Mutating a nanobody against a fungal DNA methyltransferase

The starting design is a nanobody (VHH) modelled against a DNA binding methylated-DNA--cysteine S-methyltransferase from Basidiomycota, possibly a single domain of it.

Target sequence: MAAQPFDAAQFHAHVYQIVRLIPSGHVTSYGHIARLAGSPSHSRMVGSALKYLQDDSVPWQRVIGASGAISERGDGGQGARRQADRLREEGVEVTEPQGAGVGVGGQFKVSLSTYGWFPESVQLEDE

Starting nanobody: EVQLVESGGGVVQPGGSLRLSCAASGFTADFSVMYWYRQAAGIERELIARIKDDGSTFYVDSVKGRFTISRDNSENTMYLQMNSLRAEDTGLYYCAKFYKRDSSGFSEIIWGQGTLVTVSS

Numbering is sequential along each chain and follows no antibody scheme. All structures and changes in binding are computed, and none has been checked by experiment.

The nanobody sits mostly on target loops. Its CDR1 Tyr35 hydrogen-bonds to target His26, while framework Tyr37 and Leu47 hold target Ser24. CDR2 meets target Glu90, Gly91 and Glu93. CDR3 runs along the target loop from Gly116 to Glu120 and reaches the helix carrying His32 and Arg35. Each step mutates the working design, meaning the best nanobody so far, and is judged against it.

What does p.Lys52Met + p.Phe58His + p.Ile109Val do? In CDR2, Lys52 forms a salt bridge with target Glu93, and Phe58 rests against target Glu90 and Gly91. CDR3 Ile109 grazes target Pro23 and Trp117.

Result: It is predicted to be strongly deleterious, with no reliable placement on the target. Neutral methionine cannot keep the salt bridge, which may contribute.

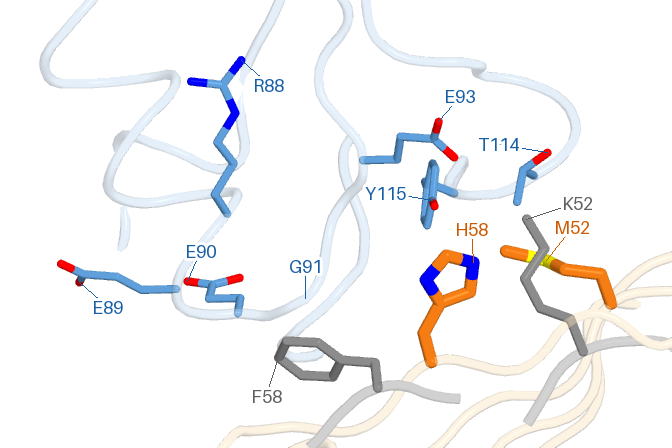
Mutations p.Lys52Met + p.Phe58His near target Glu90, Gly91 and Glu93, with old side chains gray, new ones orange and target residues blue. Only one of the repeated predictions is pictured each time, with dashes for its possible hydrogen bonds; the discussion ignores those that don't recur across predictions.

How does p.Lys100Asn + p.Arg101Leu fare in CDR3? Lys100 brushes target Ser113, and Arg101 pairs with target Glu120.

Result: The variant is far less likely to bind, by the model, and its position is uncertain. Shedding two positive charges near an acidic residue is a possible cause.

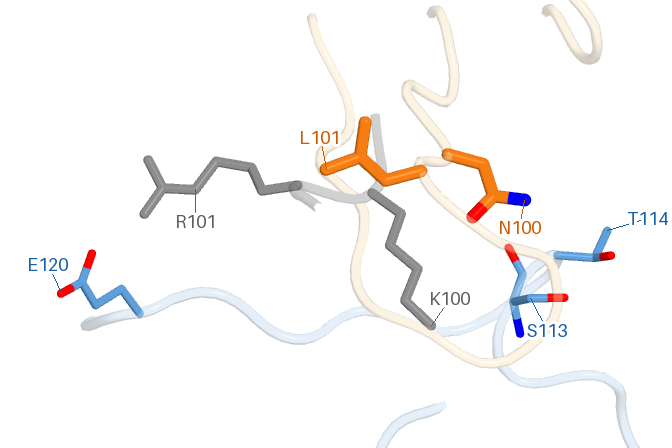
Mutations p.Lys100Asn + p.Arg101Leu, overlaid on the earlier pose, near target Ser113 and Glu120.

What follows from p.Arg50Ala + p.Arg101His + p.Ser107Met? CDR2 Arg50 hydrogen-bonds to the target backbone at Gly91, as CDR3 Ser107 does at Gly116 and Phe118. Arg101 pairs with target Glu120.

Result: A large deleterious effect is predicted, and no convincing complex forms. Three side chains with polar contacts change together, so none can be singled out.

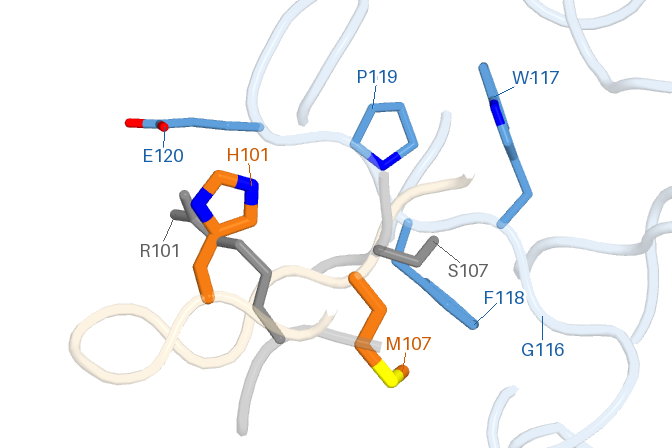
Mutations p.Arg101His + p.Ser107Met beside target Gly116 through Glu120.

What about p.Val33Pro + p.Phe98Glu + p.Phe106Tyr? CDR1 Val33 has no stable partner. In CDR3, Phe98 lies against target Pro23 and His26, and Phe106 against target His32, Arg35 and Glu120.

Result: Binding is much less likely, by the model, which cannot settle on an arrangement. Partly burying a charge at position 98 could be costly.

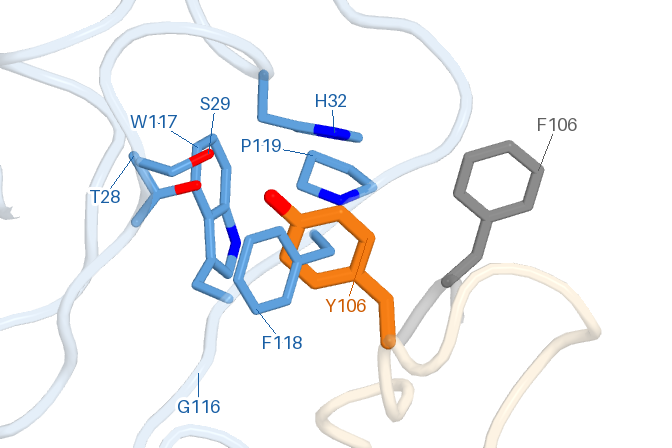
Mutation p.Phe106Tyr, overlaid on the earlier pose, near target His32 and Phe118.

What happens with p.Tyr35Ser + p.Lys52Phe + p.Gly105Leu? Tyr35 holds target His26, Lys52 pairs with target Glu93, and CDR3 Gly105 skims target Phe118.

Result: This is predicted to be strongly deleterious, leaving no dependable pose. Serine is probably too short to reach the histidine, and phenylalanine offers the glutamate no charge.

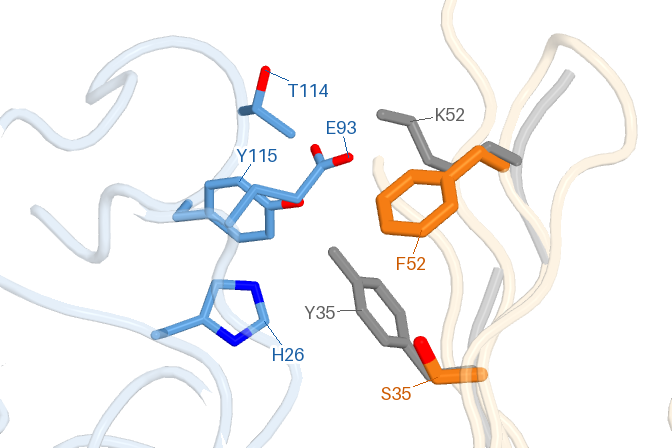
Mutations p.Tyr35Ser + p.Lys52Phe, overlaid on the earlier pose, near target His26 and Glu93.

How does CDR3 respond to p.Phe106His + p.Ser107Pro? Phe106 leans on the target helix, and Ser107 shares a backbone hydrogen bond with target Phe118.

Result: The model finds binding far less likely and the placement unclear. Proline lacks an amide hydrogen and restricts the chain, so it may disrupt that backbone pairing.

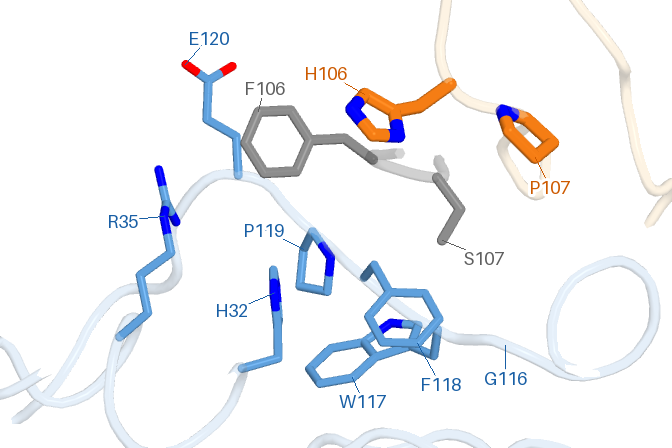
Mutations p.Phe106His + p.Ser107Pro, overlaid on the earlier pose, near target His32, Arg35 and Phe118.

What does p.Lys100Thr + p.Gly105Tyr + p.Ile109Arg do? These CDR3 residues lightly touch target Ser113, Phe118, and Pro23 with Trp117, respectively.

Result: The prediction is strongly deleterious, without a trustworthy complex. Such light contacts do not explain the loss, though the larger side chains might crowd the interface.

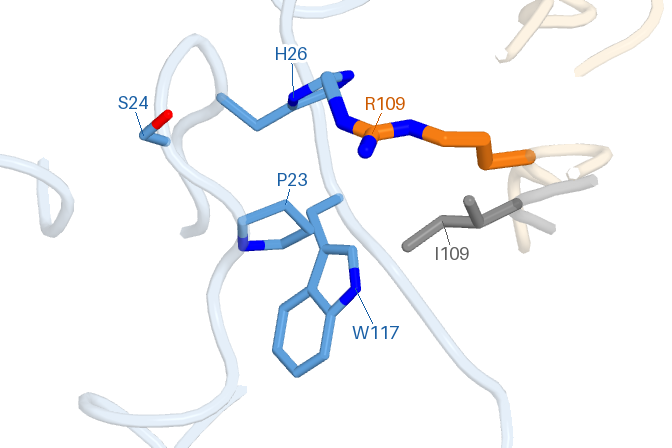
Mutation p.Ile109Arg near target Pro23, His26 and Trp117.

What comes of p.Phe98Gly + p.Phe106Tyr? Phe98 covers target Pro23 and His26, and Phe106 meets target His32, Arg35 and Glu120.

Result: The pair is predicted to be beneficial and enters the working design. Tyr106 keeps the same partners, while Gly98 has no lasting contact. The contacts do not explain the gain, but removing a bulky ring may let CDR3 settle better.

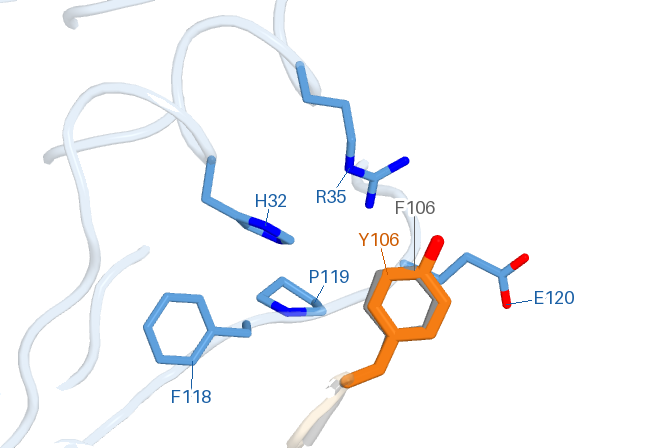
Mutation p.Phe106Tyr near target His32, Arg35 and Glu120.

How does p.Phe58His + p.Lys100Arg + p.Tyr106Asn fare? Phe58 rests on target Glu90 and Gly91, Lys100 now hydrogen-bonds to the backbone of target Ser113, and Tyr106 lies against the target helix.

Result: The variant is much less likely to bind, by the model, and cannot be placed with confidence. Shrinking two aromatic residues together may sacrifice too much packing.

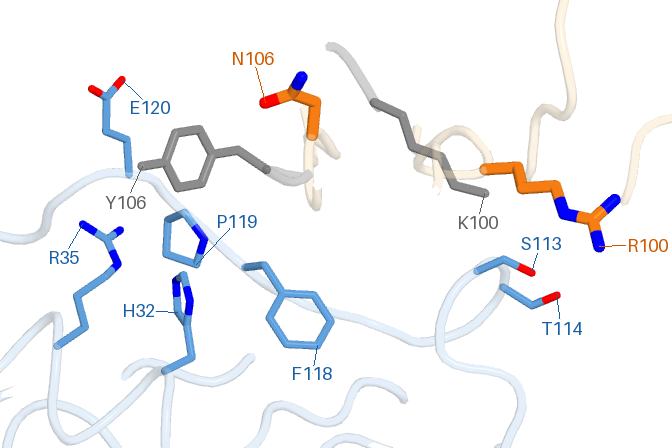
Mutations p.Lys100Arg + p.Tyr106Asn, overlaid on the earlier pose, near target His32, Arg35 and Ser113.

What about p.Arg101Tyr + p.Tyr106Asp + p.Ile109Val? Arg101 and Tyr106 both contact target Glu120, and Ile109 now presses against target His26.

Result: A strongly deleterious change is predicted, with no clear binding mode. Removing a positive charge and adding a negative one may make CDR3 repel that glutamate.

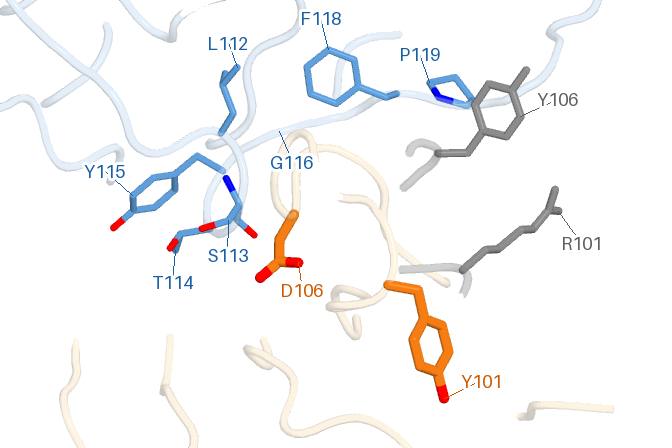
Mutations p.Arg101Tyr + p.Tyr106Asp, overlaid on the earlier pose, near target Ser113, Phe118 and Pro119.

What happens with p.Tyr35Leu + p.Arg50His + p.Phe58Tyr? Tyr35 hydrogen-bonds to target His26, while Arg50 and Phe58 meet the target around Gly91.

Result: By the model, binding becomes far less likely and the pose unreliable. Leucine's side chain cannot hydrogen-bond and histidine lacks arginine's reach, either of which could matter.

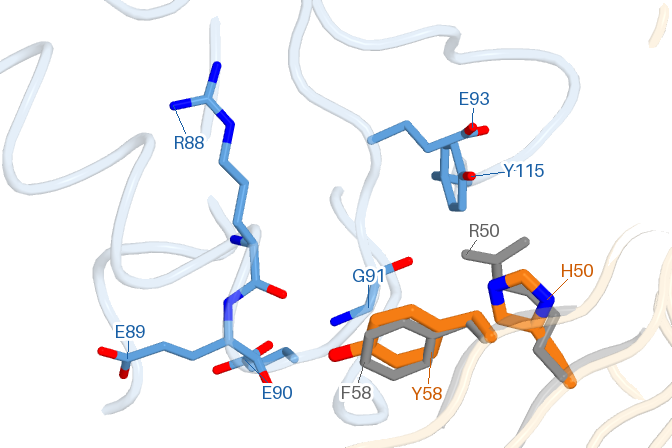
Mutations p.Arg50His + p.Phe58Tyr, overlaid on the earlier pose, near target Glu90, Gly91 and Tyr115.

What follows from p.Gly98Ala + p.Ser104Thr + p.Glu108Asp in CDR3? Gly98 and Ser104 have no steady partners, and Glu108 grazes target Pro119.

Result: The model finds this variant more likely to bind, so all three mutations are kept. Asp108 hydrogen-bonds to target Trp117 and lies against Pro119, while the other two still lack stable contacts. The shorter acid may fit this loop better, although its effect is not isolated.

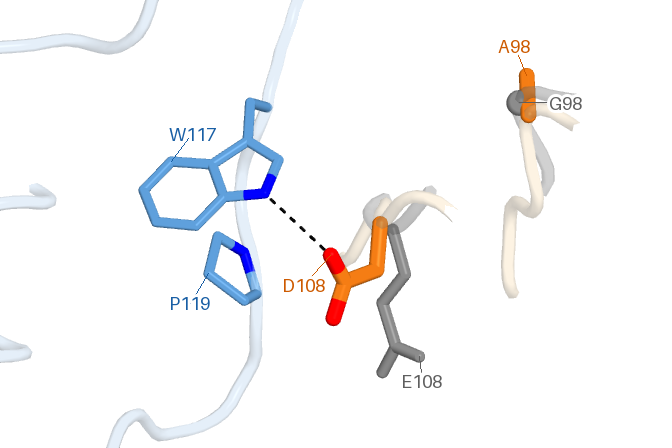
Mutations p.Gly98Ala + p.Glu108Asp with target Trp117 and Pro119.

What does p.Val33Pro + p.Tyr35Glu + p.Ser107Leu do? Val33 has no regular contact, Tyr35 holds target His26, and Ser107 hydrogen-bonds to the target backbone at Gly116 and Phe118.

Result: It is predicted to be beneficial and becomes the working design. Pro33 brushes target Thr114, and Glu35 retains the histidine hydrogen bond. Leu107 lies against target Gly116 and Phe118 and preserves the backbone pairing.

Elsewhere, Arg50 gains contacts with target Gly25 and Tyr115, and target Trp117 trades its hydrogen bond to nanobody Asp108 for packing with Ile109. Added packing plausibly helps, but the credit belongs to the set.

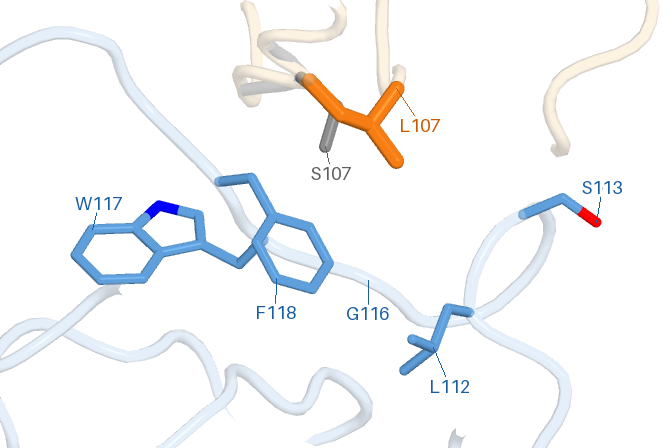
Mutation p.Ser107Leu near target Gly116, Trp117 and Phe118.

How does p.Arg101Asp + p.Tyr106Ile + p.Leu107Ser fare? Arg101 now has no steady partner. Tyr106 touches target His32, Pro119 and Glu120 and hydrogen-bonds to Arg35, while Leu107 covers target Gly116 and Phe118.

Result: The predicted effect is strongly deleterious. Ile106 reaches only target Glu120, Asp101 has no partner, and Ser107 and Asp108 recover their earlier hydrogen bonds. These apparently cannot offset the lost packing and helix contacts.

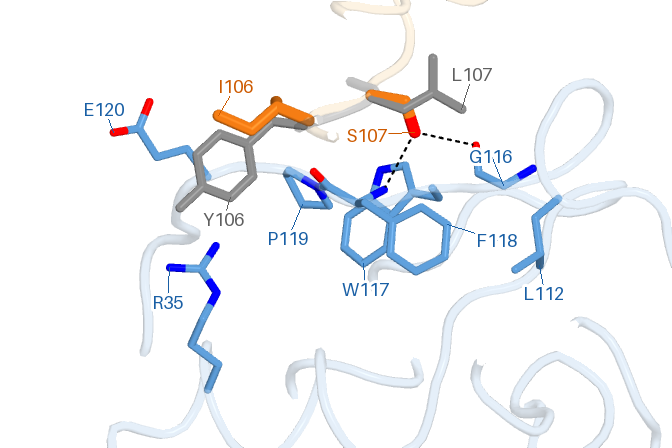
Mutations p.Tyr106Ile + p.Leu107Ser near target Arg35, Phe118 and Glu120.

What comes of p.Leu107Phe + p.Ile109Tyr? Leu107 rests on target Gly116 and Phe118, and Ile109 on target His26 and Trp117.

Result: Binding is far less likely, by the model. Tyr109 adds contact with target Pro23 and a hydrogen bond to His26, and Arg101 regains its salt bridge. However, Phe107 no longer covers target Gly116, and Asp108 slips off target Pro119. The rings may be too bulky for a close fit.

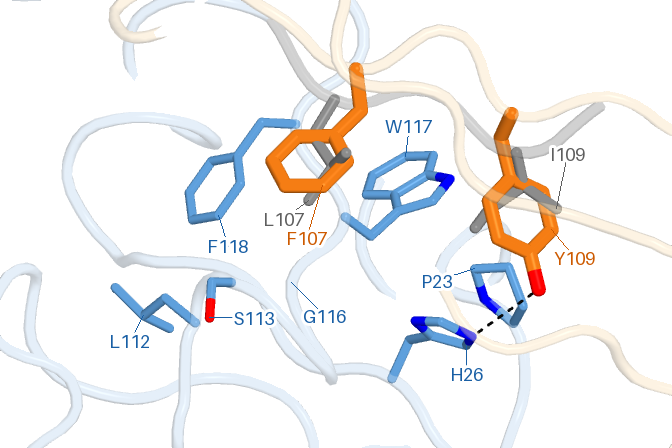
Mutations p.Leu107Phe + p.Ile109Tyr near target Pro23, His26, Trp117 and Phe118.

What about p.Pro33Asn + p.Asp108Thr? Pro33 skims target Thr114, and Asp108 sits against target Pro119.

Result: The pair is predicted to be roughly neutral and is not kept. Asn33 hydrogen-bonds to the backbone of target Thr114, but Thr108 only grazes target Pro119 and Ile109 loses its packing with target Trp117. Gain and loss may cancel.

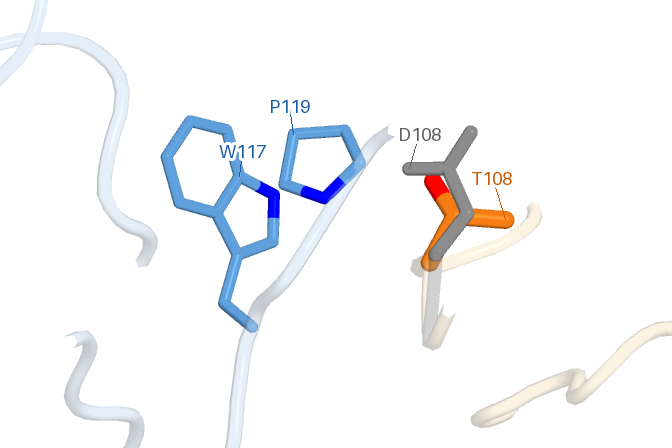
Mutation p.Asp108Thr near target Trp117 and Pro119.

What happens with p.Glu35Asp + p.Tyr106Arg? Glu35 hydrogen-bonds to target His26, and Tyr106 spans target His32, Arg35, Pro119 and Glu120.

Result: This is predicted to be strongly deleterious. Asp35 scarcely reaches the histidine. Arg106 forms a salt bridge with target Glu120 but sits close to target Arg35, and nanobody Leu107 and Asp108 lose packing. Short reach and charge repulsion could both contribute.

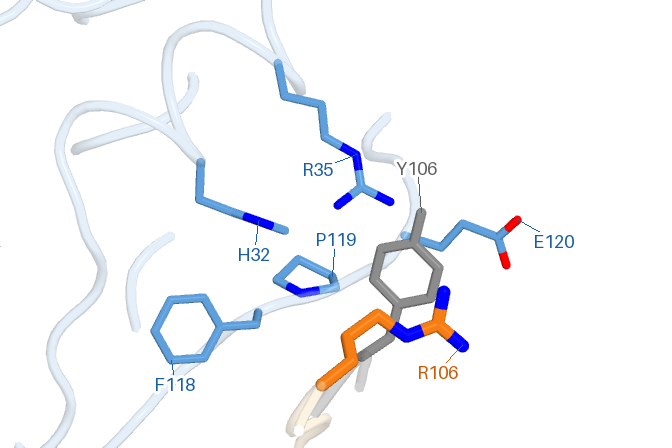
Mutation p.Tyr106Arg near target His32, Arg35 and Glu120.

What does p.Tyr106Asn + p.Leu107Ile do? Tyr106 bridges the target's helix and loop, and Leu107 lies on target Gly116 and Phe118.

Result: The model rates it about neutral, and the working design stands. Asn106 keeps the hydrogen bond to target Arg35 and contact with Glu120, while Ile107 keeps the backbone pairing. These, with new packing of Lys100 against target Ser113, may make up for packing lost around target His32 and Pro119.

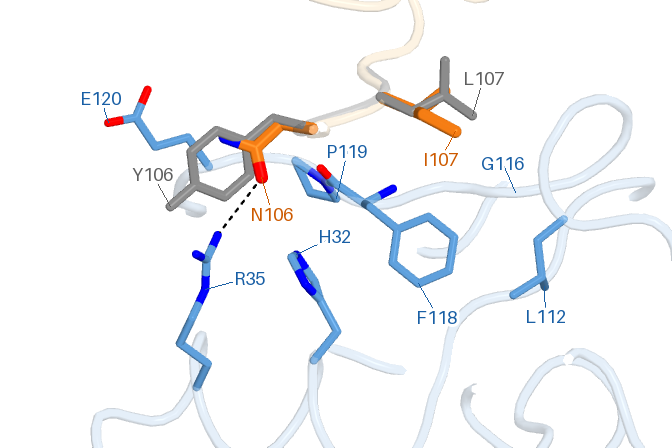
Mutations p.Tyr106Asn + p.Leu107Ile near target Arg35, Phe118 and Glu120.

The best design overall carries p.Val33Pro + p.Tyr35Glu + p.Phe98Ala + p.Ser104Thr + p.Phe106Tyr + p.Ser107Leu + p.Glu108Asp. By the model, it is far more likely to bind than the starting design, and its interface is predicted with confidence.

Final nanobody: EVQLVESGGGVVQPGGSLRLSCAASGFTADFSPMEWYRQAAGIERELIARIKDDGSTFYVDSVKGRFTISRDNSENTMYLQMNSLRAEDTGLYYCAKAYKRDSTGYLDIIWGQGTLVTVSS

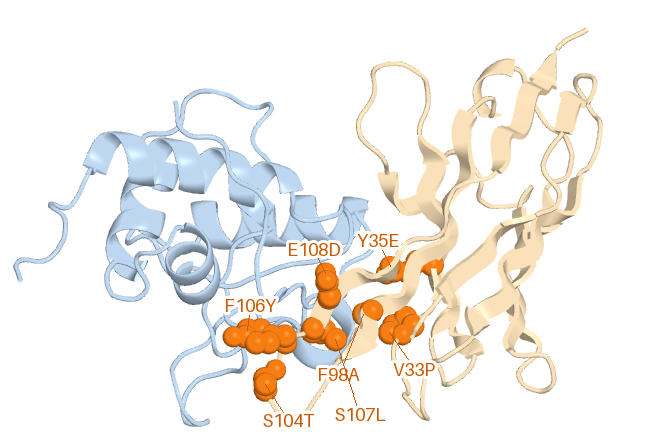
The whole final complex, with the target pale blue, the nanobody pale orange and side chains that differ from the start as orange spheres.

Against this target, the predictions favor a side chain at nanobody position 35 long enough to hydrogen-bond to target His26, such as glutamate or tyrosine. They also favor keeping Arg50 for the target backbone, Lys52 for target Glu93 and Phe58 for target Glu90 and Gly91, although these were only mutated in combinations. Framework Tyr37, Leu47 and Trp111, never varied, hold the target at Pro23 and Ser24.

In CDR3, the predictions favor a small residue at 98 and an uncharged one at 106 that can hydrogen-bond to target Arg35: tyrosine or, in one setting, asparagine. Leucine or isoleucine suits 107, with its backbone paired to target Phe118, while Asp108 and Ile109 pack against the target loops. Variants with a charge at 106, proline at 107, rings at both 107 and 109, or a short side chain at 35 all fare poorly in the model, so those choices are best avoided.